# A nanobody interface with a clostridial SpoVG family protein

The target was a SpoVG family protein from Clostridia.

Target sequence: MNVGVKNLNLTNDPSNFTKAIGTICIEDVFHIEGVTVKRSKDDNIYVQLPQRAYIDKETQEKKYKDVCYPTNKELREQITKVVLESYYEKVKDREDLQEEAQKKTSKSVKSKSKKEEIIEEQEDEEVL

Starting nanobody, numbered sequentially like the target rather than by an antibody scheme: EVQLVESGGGLVQAGGSLRLSCVASGITLRRAVMAWYRQPPGNERDWVATILRRYTSYADSVKGRFTVSRDNAKNTLYLQMNSLEPEDTATYYCWDRDNKIWGQGTLVTVSS

The predicted pose of the binder on its target:
Amino acid sequence: MNVGVKNLNLTNDPSNFTKAIGTICIEDVFHIEGVTVKRSKDDNIYVQLPQRAYIDKETQEKKYKDVCYPTNKELREQITKVVLESYYEKVKDREDLQEEAQKKTSKSVKSKSKKEEIIEEQEDEEVL
Amino acid sequence: EVQLVESGGGLVQAGGSLRLSCVASGITLRRAVMAWYRQPPGNERDWVATILRRYTSYADSVKGRFTVSRDNAKNTLYLQMNSLEPEDTATYYCWDRDNKIWGQGTLVTVSS
Repeated sequence: MNVGVKNLNLTNDPSNFTKAIGTICIEDVFHIEGVTVKRSKDDNIYVQLPQRAYIDKETQEKKYKDVCYPTNKELREQITKVVLESYYEKVKDREDLQEEAQKKTSKSVKSKSKKEEIIEEQEDEEVL
Repeated sequence: EVQLVESGGGLVQAGGSLRLSCVASGITLRRAVMAWYRQPPGNERDWVATILRRYTSYADSVKGRFTVSRDNAKNTLYLQMNSLEPEDTATYYCWDRDNKIWGQGTLVTVSS
């Protein structure tokens, strides 16, 4: 069964346990919106399918139930794999852009002080 | 040239533990998206775990038993495997997502 990511949008708030929200497609023709990427307290990153709220008749507390879910292990793991691949790619791209921006700022400062000297090894440096 | 070399595989009894290593050269692991995959005999490669910085993700079949980590000073990726089961028998590969490079693999055999 073919599973793709239609879109995945990263959240910006580090305190938010929801790290991304997006839409997957099944067989290129069926969309599932509200798929989320979440972080556990132990910094494990996992995928959650869309849920609906309901009231538990016994406790009268608000609870959640999956709207849809895979019925076999292979599809469940494929959905998880595909969504997490997209998530990690987007996180890496955001970090690379931030690193490049930080490096350009540092390189500009160094260039002003070293404008008359050319250093051949102009590799990307990691800026903390 | 990017190169990944796995080690630490072997024969272990069910319930046992192993730690796999993947030594990287030609890249710095600190910001890399690294993963472990495994290929059971006669099957396709299955995703096991992914790590980026402090964040980790696991396939459901290994969650709670396996831990991926890395040592940036040694440029080495690890997979700690606990409570091993015969179904964990496979060749284990490390994977560098950015460069799309596989290691050669290390065989893990779990006997019942």

All structures and outcomes described here were computed, and none rests on a binding measurement.

## CDR2 and the target strand

The first round tested Y55K in the binder's CDR2, where Tyr55 rested against Arg39, Asp43 and Ile45 of the target. The variant was predicted to bind worse than the starting design, which remained the incumbent. The model could not place it reliably. A flexible lysine probably made a poor substitute for the broad ring, and its charge may have been unwelcome near Arg39.

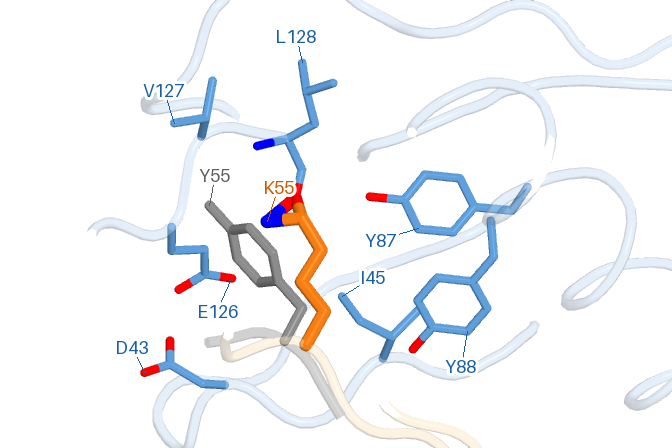
Y55K with the old side chain in gray, the new one in orange and target residues, including Asp43, Ile45 and Tyr88, in blue. The close-ups each come from a single predicted structure, whose polar contacts are dashed; the text goes by what most predictions agree on, which may be fewer bonds.

Round 2 introduced Y58W at a CDR2 tyrosine that only grazed the target's Asn44. This variant ranked worse, and its binding mode was uncertain. So light a contact did not explain the loss, although the larger indole may have been hard to accommodate.

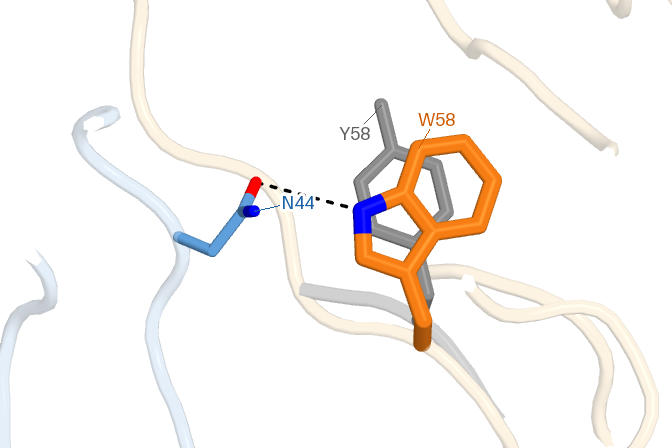
Y58W beside target Asn44.

## CDR1 and CDR2 across the helix and strand

Round 3 combined V33I + R53K. Val33 in CDR1 lay against the target's helical residues Tyr88 and Lys92, while Arg53 in CDR2 formed a salt bridge with Glu95. The pair outperformed the incumbent in silico by a wide margin and was carried forward. Ile33 extended its packing to Glu89, and Lys53 kept the salt bridge while adding a hydrogen bond to the backbone of Glu123. Binder Arg54 and Tyr55 also reached the target's tail, at Glu126 and Leu128 respectively. Fuller packing and contact with the tail may both have helped, but neither mutation could be credited alone.

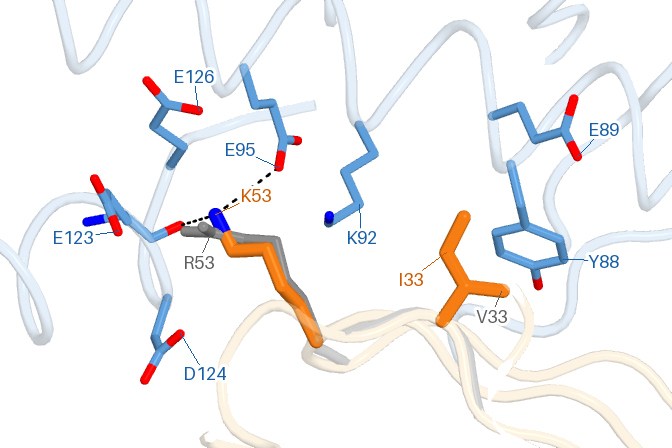
V33I + R53K with target Tyr88, Glu89, Lys92, Glu95 and Glu123, the old binder overlaid on the new pose.

In round 4, R54N + S57Y changed two polar CDR2 residues. Arg54 paired with target Asp43 and bonded to the backbone of Asp124 and Glu126, while Ser57 hydrogen-bonded to Tyr88 and the Ile45 backbone. The combination was predicted to destabilize the complex severely, and no dependable pose emerged. Asparagine could not supply the salt bridge, and tyrosine was probably too large for the serine's place between strand and helix.

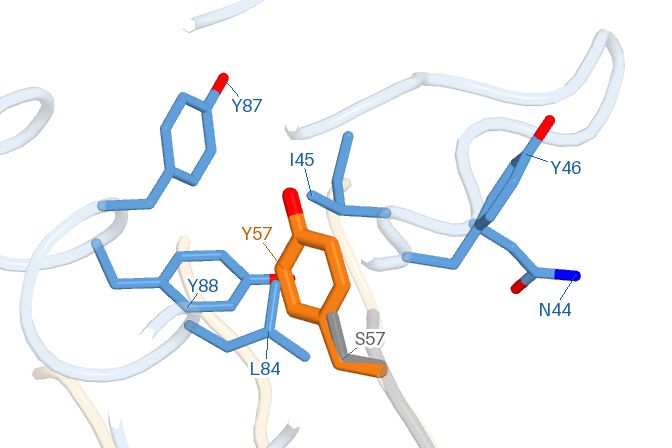
S57Y near target Ile45, Leu84 and Tyr88, with the variant overlaid on the earlier pose.

Round 5 tested L52V + Y55F in CDR2. Leu52 leaned on target Tyr88, and Tyr55 touched Arg39, Asp43, Ile45 and Leu128. By the model, the variant was far less likely to bind, and its position on the target was unresolved. Either the shorter reach of valine or the loss of the tyrosine hydroxyl could have been responsible.

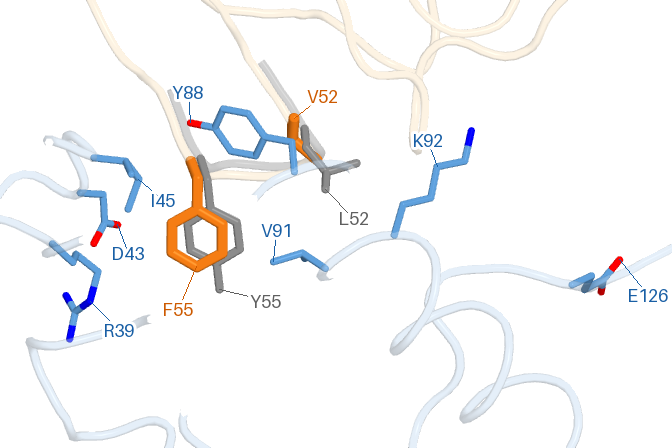
L52V + Y55F among target Arg39, Asp43, Ile45, Tyr88 and Val91.

Round 6 changed the same tyrosine alone, with Y55L, and the result ranked far worse. Leu55 retained Ile45 and Leu128 and met Tyr87, but no longer touched Arg39 or Asp43. Nearby, binder Arg54 lost its packing against Asp43 and Ser57 lost its bond to Ile45. Despite new contacts elsewhere, hydrophobicity alone seemed insufficient to hold this loop against the strand.

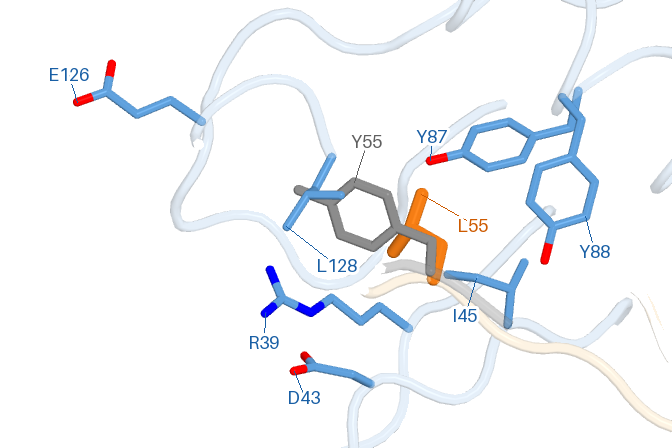
Y55L with target Arg39, Asp43, Ile45, Tyr87 and Leu128.

K53R + T56I followed in round 7. Lys53 engaged target Glu95 and Glu123, while Thr56 in CDR2 paired backbone to backbone with Asp43 and Ile45 and hydrogen-bonded to Asn44. Predicted binding was much worse, with no trustworthy pose. Restoring arginine may have surrendered part of the earlier gain, and isoleucine lacked the hydroxyl that probably supported the pairing with the strand.

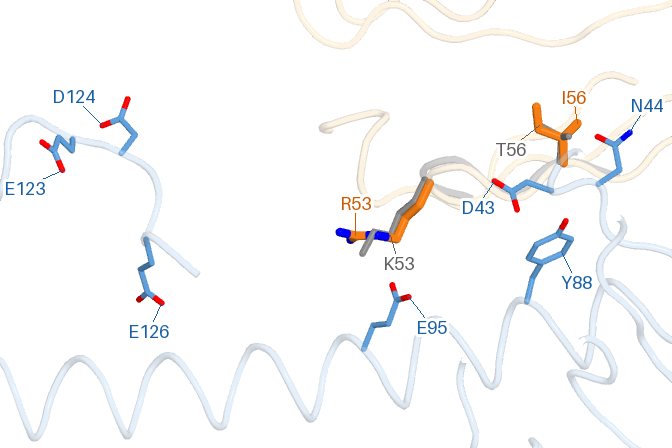
K53R + T56I near target Asp43, Asn44, Glu95 and Glu123.

Round 8 paired A32V + D98L. Ala32 in CDR1 merely brushed target Lys92, whereas Asp98 in CDR3 formed a salt bridge with it. The variant underperformed heavily in silico and could not be positioned with confidence. Removing the partner of Lys92 was a plausible cause, although the added bulk of valine could not be excluded.

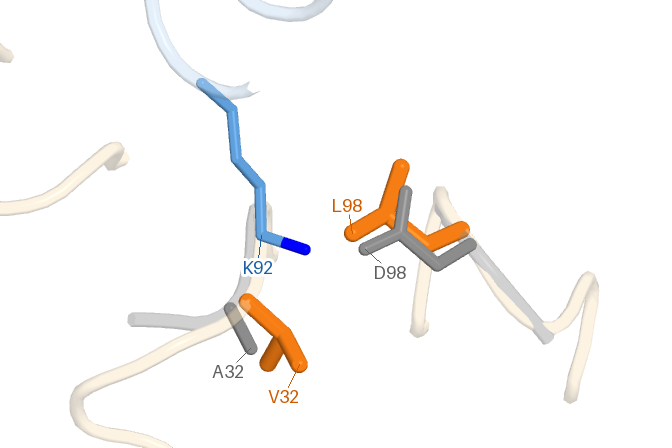
A32V + D98L around target Lys92, with the variant overlaid on the earlier pose.

Round 9 applied K53T + T56A to the lysine that bridged to target Glu95 and the threonine that bonded along Asp43, Asn44 and Ile45. A large destabilization of the complex was predicted, and the pose was again unreliable. Threonine at position 53 offered neither charge nor reach. Alanine at 56, like isoleucine before it, offered no side-chain hydrogen bond, although both had been tested only alongside a change at 53.

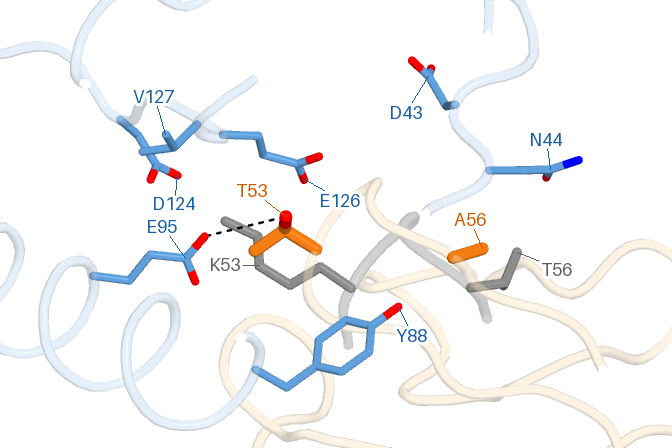
K53T + T56A with target Asp43, Asn44, Tyr88 and Glu95.

In round 10, R30H + D98W replaced two salt-bridging residues, Arg30 of CDR1 opposite target Glu123 and Asp98 opposite Lys92. The design ranked far below the incumbent, without a credible binding mode. Histidine is mostly uncharged at neutral pH, and tryptophan could not replace a carboxylate, so lost charge pairing was a likely reason.

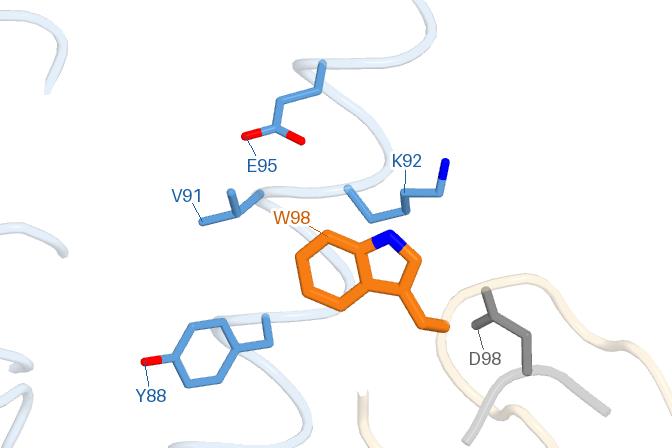
D98W near target Tyr88, Val91, Lys92 and Glu95.

Round 11 examined S57G alone, removing the side chain of the serine that bonded to target Tyr88 and the Ile45 backbone. The model judged the variant much less likely to bind and settled on no clear pose. The small hydroxyl-bearing side chain probably tied the strand and helix contacts together, and glycine may also have loosened the loop.

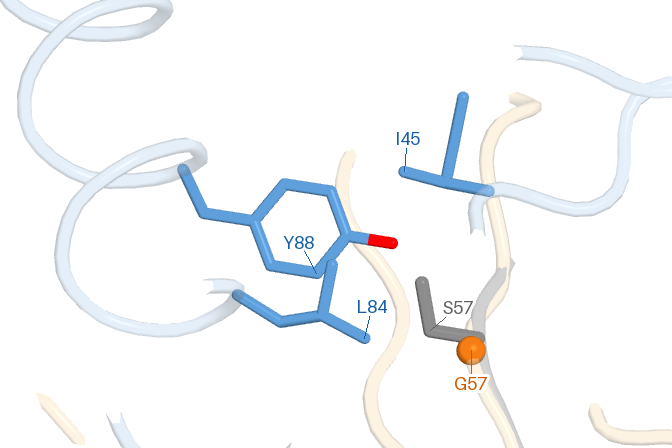
S57G beside target Ile45, Leu84 and Tyr88.

## The acidic surfaces facing the three CDRs

Round 12 introduced R97L in CDR3, where Arg97 formed a salt bridge with Glu89 on the target helix. The mutation was predicted to stabilize the complex, and this design became the incumbent. Leu97 lay against both Glu85 and Glu89. Binder Arg31 gained a backbone hydrogen bond to Lys92 and Ser57 met Leu84, while Arg54 released Glu126. Exposed salt bridges compete with water, so covering the nonpolar stems of the glutamates may have been worth more than pairing with a charge.

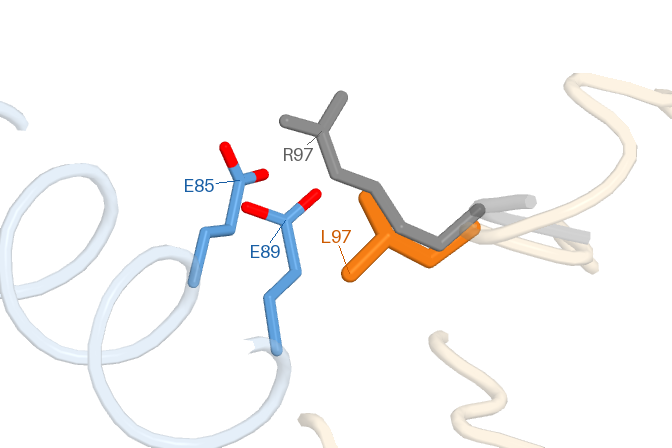
R97L against target Glu85 and Glu89.

Round 13 tested I33H + R54G. Ile33 sat on target Tyr88, Glu89 and Lys92, and Arg54 engaged Asp43 and the Asp124 backbone. The variant was predicted to bind far worse, and its placement was doubtful. A polar ring probably suited the helix less well than an aliphatic side chain, while glycine, like asparagine earlier, gave up the salt bridge to Asp43.

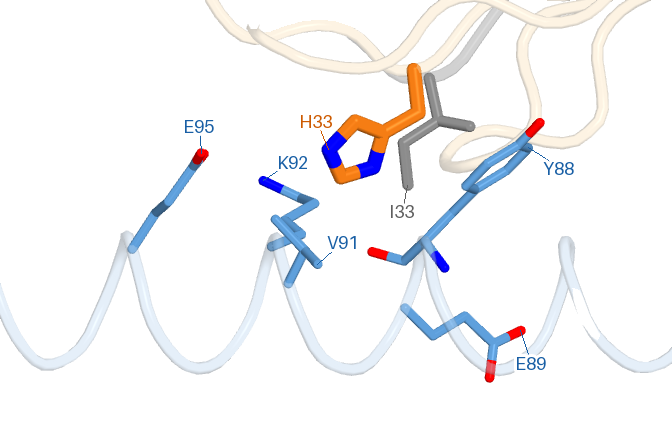
I33H with target Tyr88, Glu89, Lys92 and Glu95.

R30K, in round 14, altered an arginine that had no persistent target contact in the current incumbent. The ranking was essentially unchanged, and arginine was retained. Lys30 only skimmed target Glu120, consistent with a peripheral position where either positive side chain would serve.

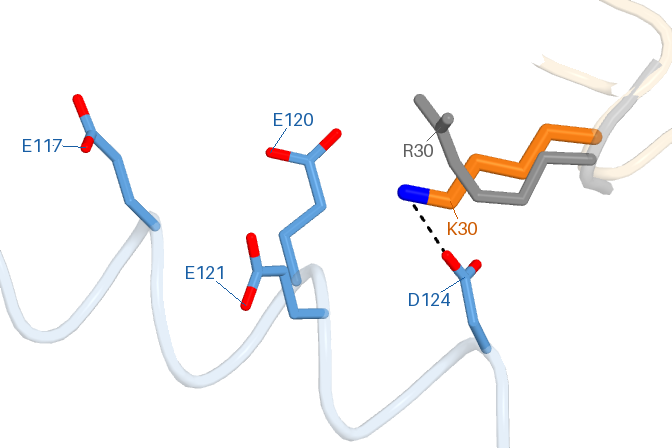
R30K near target Glu117, Glu120, Glu121 and Asp124.

Round 15 combined R31N + L97R. Arg31 in CDR1 made a salt bridge with target Glu99 and a backbone bond to Lys92, while Leu97 covered Glu85 and Glu89. In silico, the pair underperformed by a large margin. Asn31 kept the backbone bond but lost the salt bridge, Arg97 paired with Glu89 again, and framework Tyr37 lost contact with target Lys81. Reversing round 12 presumably accounted for some of the decline, and the loss of Glu99 may have added to it.

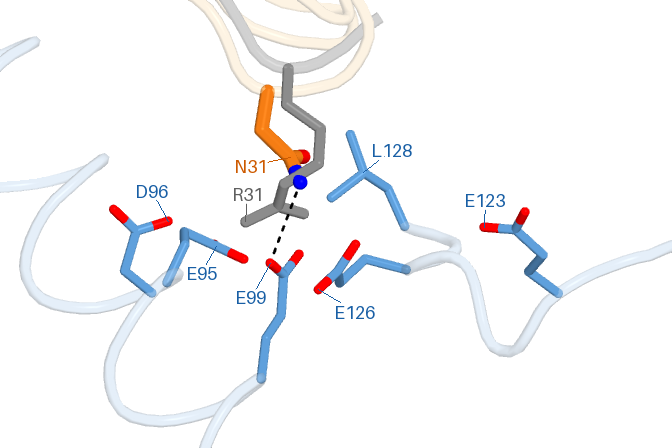
R31N near target Glu95, Asp96 and Glu99.

## The surface around Tyr88 and the adjoining strand

Round 16 tested L52Y, at a leucine that rested on target Tyr88 and Val91. The variant was predicted to bind better and replaced the incumbent. Tyr52 stretched across Tyr88, Lys92 and Glu95 and hydrogen-bonded to Glu95, although the Val91 contact disappeared and binder Ser57 no longer touched Leu84. A broad ring with a polar tip appeared to suit this partly aromatic, partly charged face of the helix.

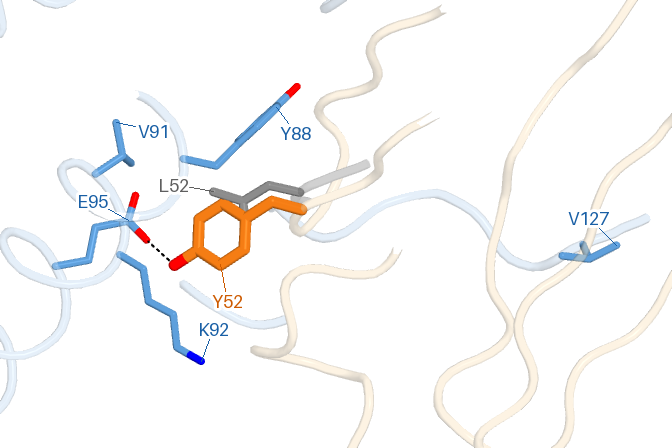
L52Y with target Tyr88, Val91, Lys92 and Glu95.

In round 17, Y55I + Y58F replaced the tyrosine lying on target Arg39, Asp43 and Ile45 and the one grazing Asn44. This design ranked much worse. Phe58 settled against Asn44, while Ile55 kept Ile45 but exchanged Arg39 and Asp43 for Tyr88. Binder Thr56 lost its backbone pairing with Asp43, and Ser57 its bond to Ile45. The resemblance to Y55L suggested that position 55 was the main cause, and new backbone hydrogen bonds involving Tyr88 did not compensate.

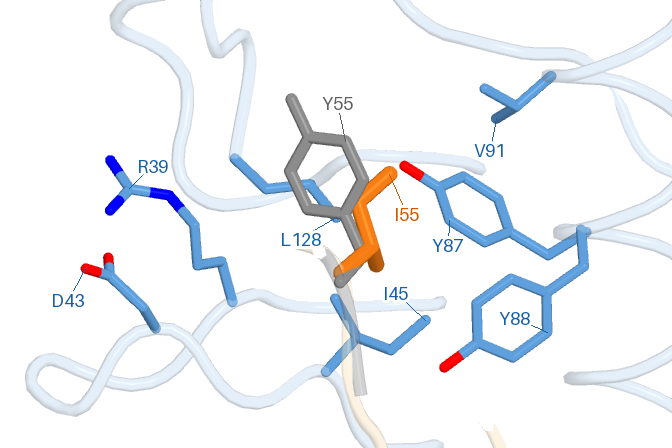
Y55I among target Arg39, Asp43, Ile45 and Tyr88.

Round 18 applied R31Y + Y52K to the arginine paired with target Glu99 and the tyrosine spanning Tyr88, Lys92 and Glu95. The model rated binding as far less likely. The pose shifted, leaving Tyr31 only faintly in touch with Glu120 and Glu123. Lys52 met Val91 and Leu128 and formed a salt bridge with Glu95, while binder Lys53 lost its own. The new charge thus seemed merely to displace an existing pairing, at the cost of the ring's packing.

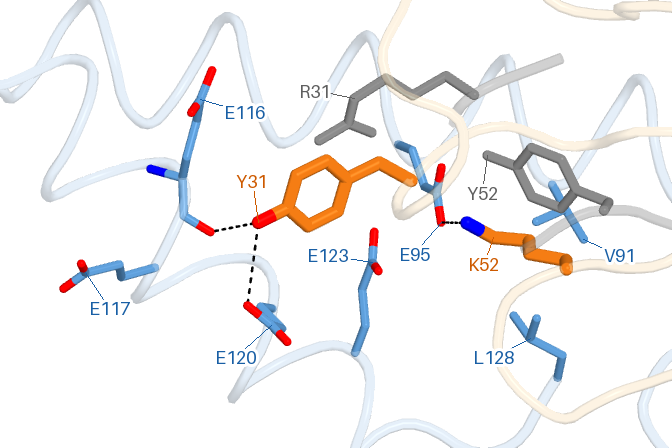
R31Y + Y52K with target Val91, Glu95, Glu120, Glu123 and Leu128.

Round 19 tested R30T + S57A. In this incumbent Arg30 formed a salt bridge with target Glu123, and Ser57 still bonded to Ile45 and Tyr88. The mutations were predicted to destabilize the complex greatly. Thr30 found no lasting partner, and Ala57 only brushed Ile45, Leu84 and Tyr88. Binder Tyr55 slipped off Arg39 and Asp43 toward Tyr88. Together with S57G, this pointed to the missing hydroxyl, although the lost charge at position 30 may have contributed.

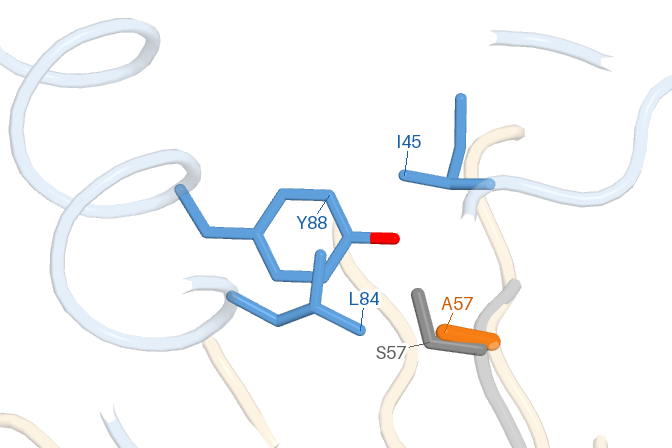
S57A beside target Ile45, Leu84 and Tyr88.

## The interface as a whole

The best design was the incumbent from round 16, carrying V33I + L52Y + R53K + R97L. It ranked far above the starting nanobody, and its interface was predicted with confidence.

Final sequence: EVQLVESGGGLVQAGGSLRLSCVASGITLRRAIMAWYRQPPGNERDWVATIYKRYTSYADSVKGRFTVSRDNAKNTLYLQMNSLEPEDTATYYCWDLDNKIWGQGTLVTVSS

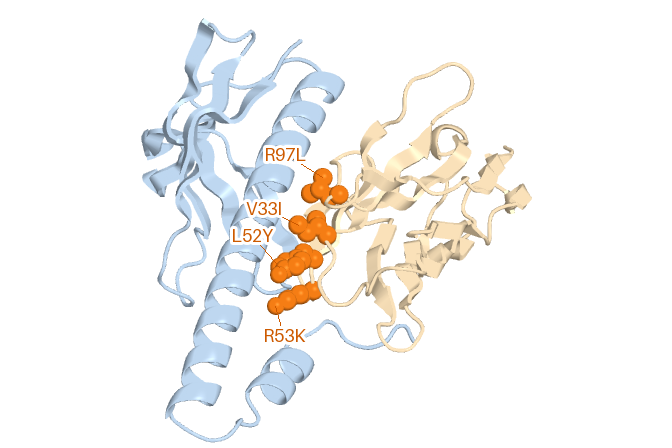
The final complex, with the target in pale blue, the binder in pale orange and the side chains that differ from the start as orange spheres.

The predictions favored a binder that held the target's strand and helix together. At the strand, they favored Arg54 for its charge against Asp43, Tyr55 for its ring across Arg39, Asp43 and Ile45, Thr56 for backbone pairing and a bond to Asn44, and a small hydroxyl at Ser57 to link Ile45 with Tyr88. Every variant that altered this stretch ranked worse, with the clearest evidence coming from single mutations at 55 and 57.

Along the helix, the model preferred fuller packing: tyrosine at binder position 52, leucine at 97 and, with credit shared with Lys53, isoleucine at 33. Framework Trp47 and Tyr37 also lay on the helix around Lys81, but were never varied. The favored designs kept Arg31 opposite Glu99, Lys53 opposite Glu95 and Asp98 opposite Lys92, although these positions were changed only in pairs of mutations. Position 30 accepted either arginine or lysine.

The predictions argued against aliphatic or charged replacements for Tyr55, removal of the Ser57 hydroxyl and a bulkier ring at 58. They also gave no support to placing a positive charge beside every glutamate, since the surface at Glu85 and Glu89 was predicted to be better served by leucine than by arginine.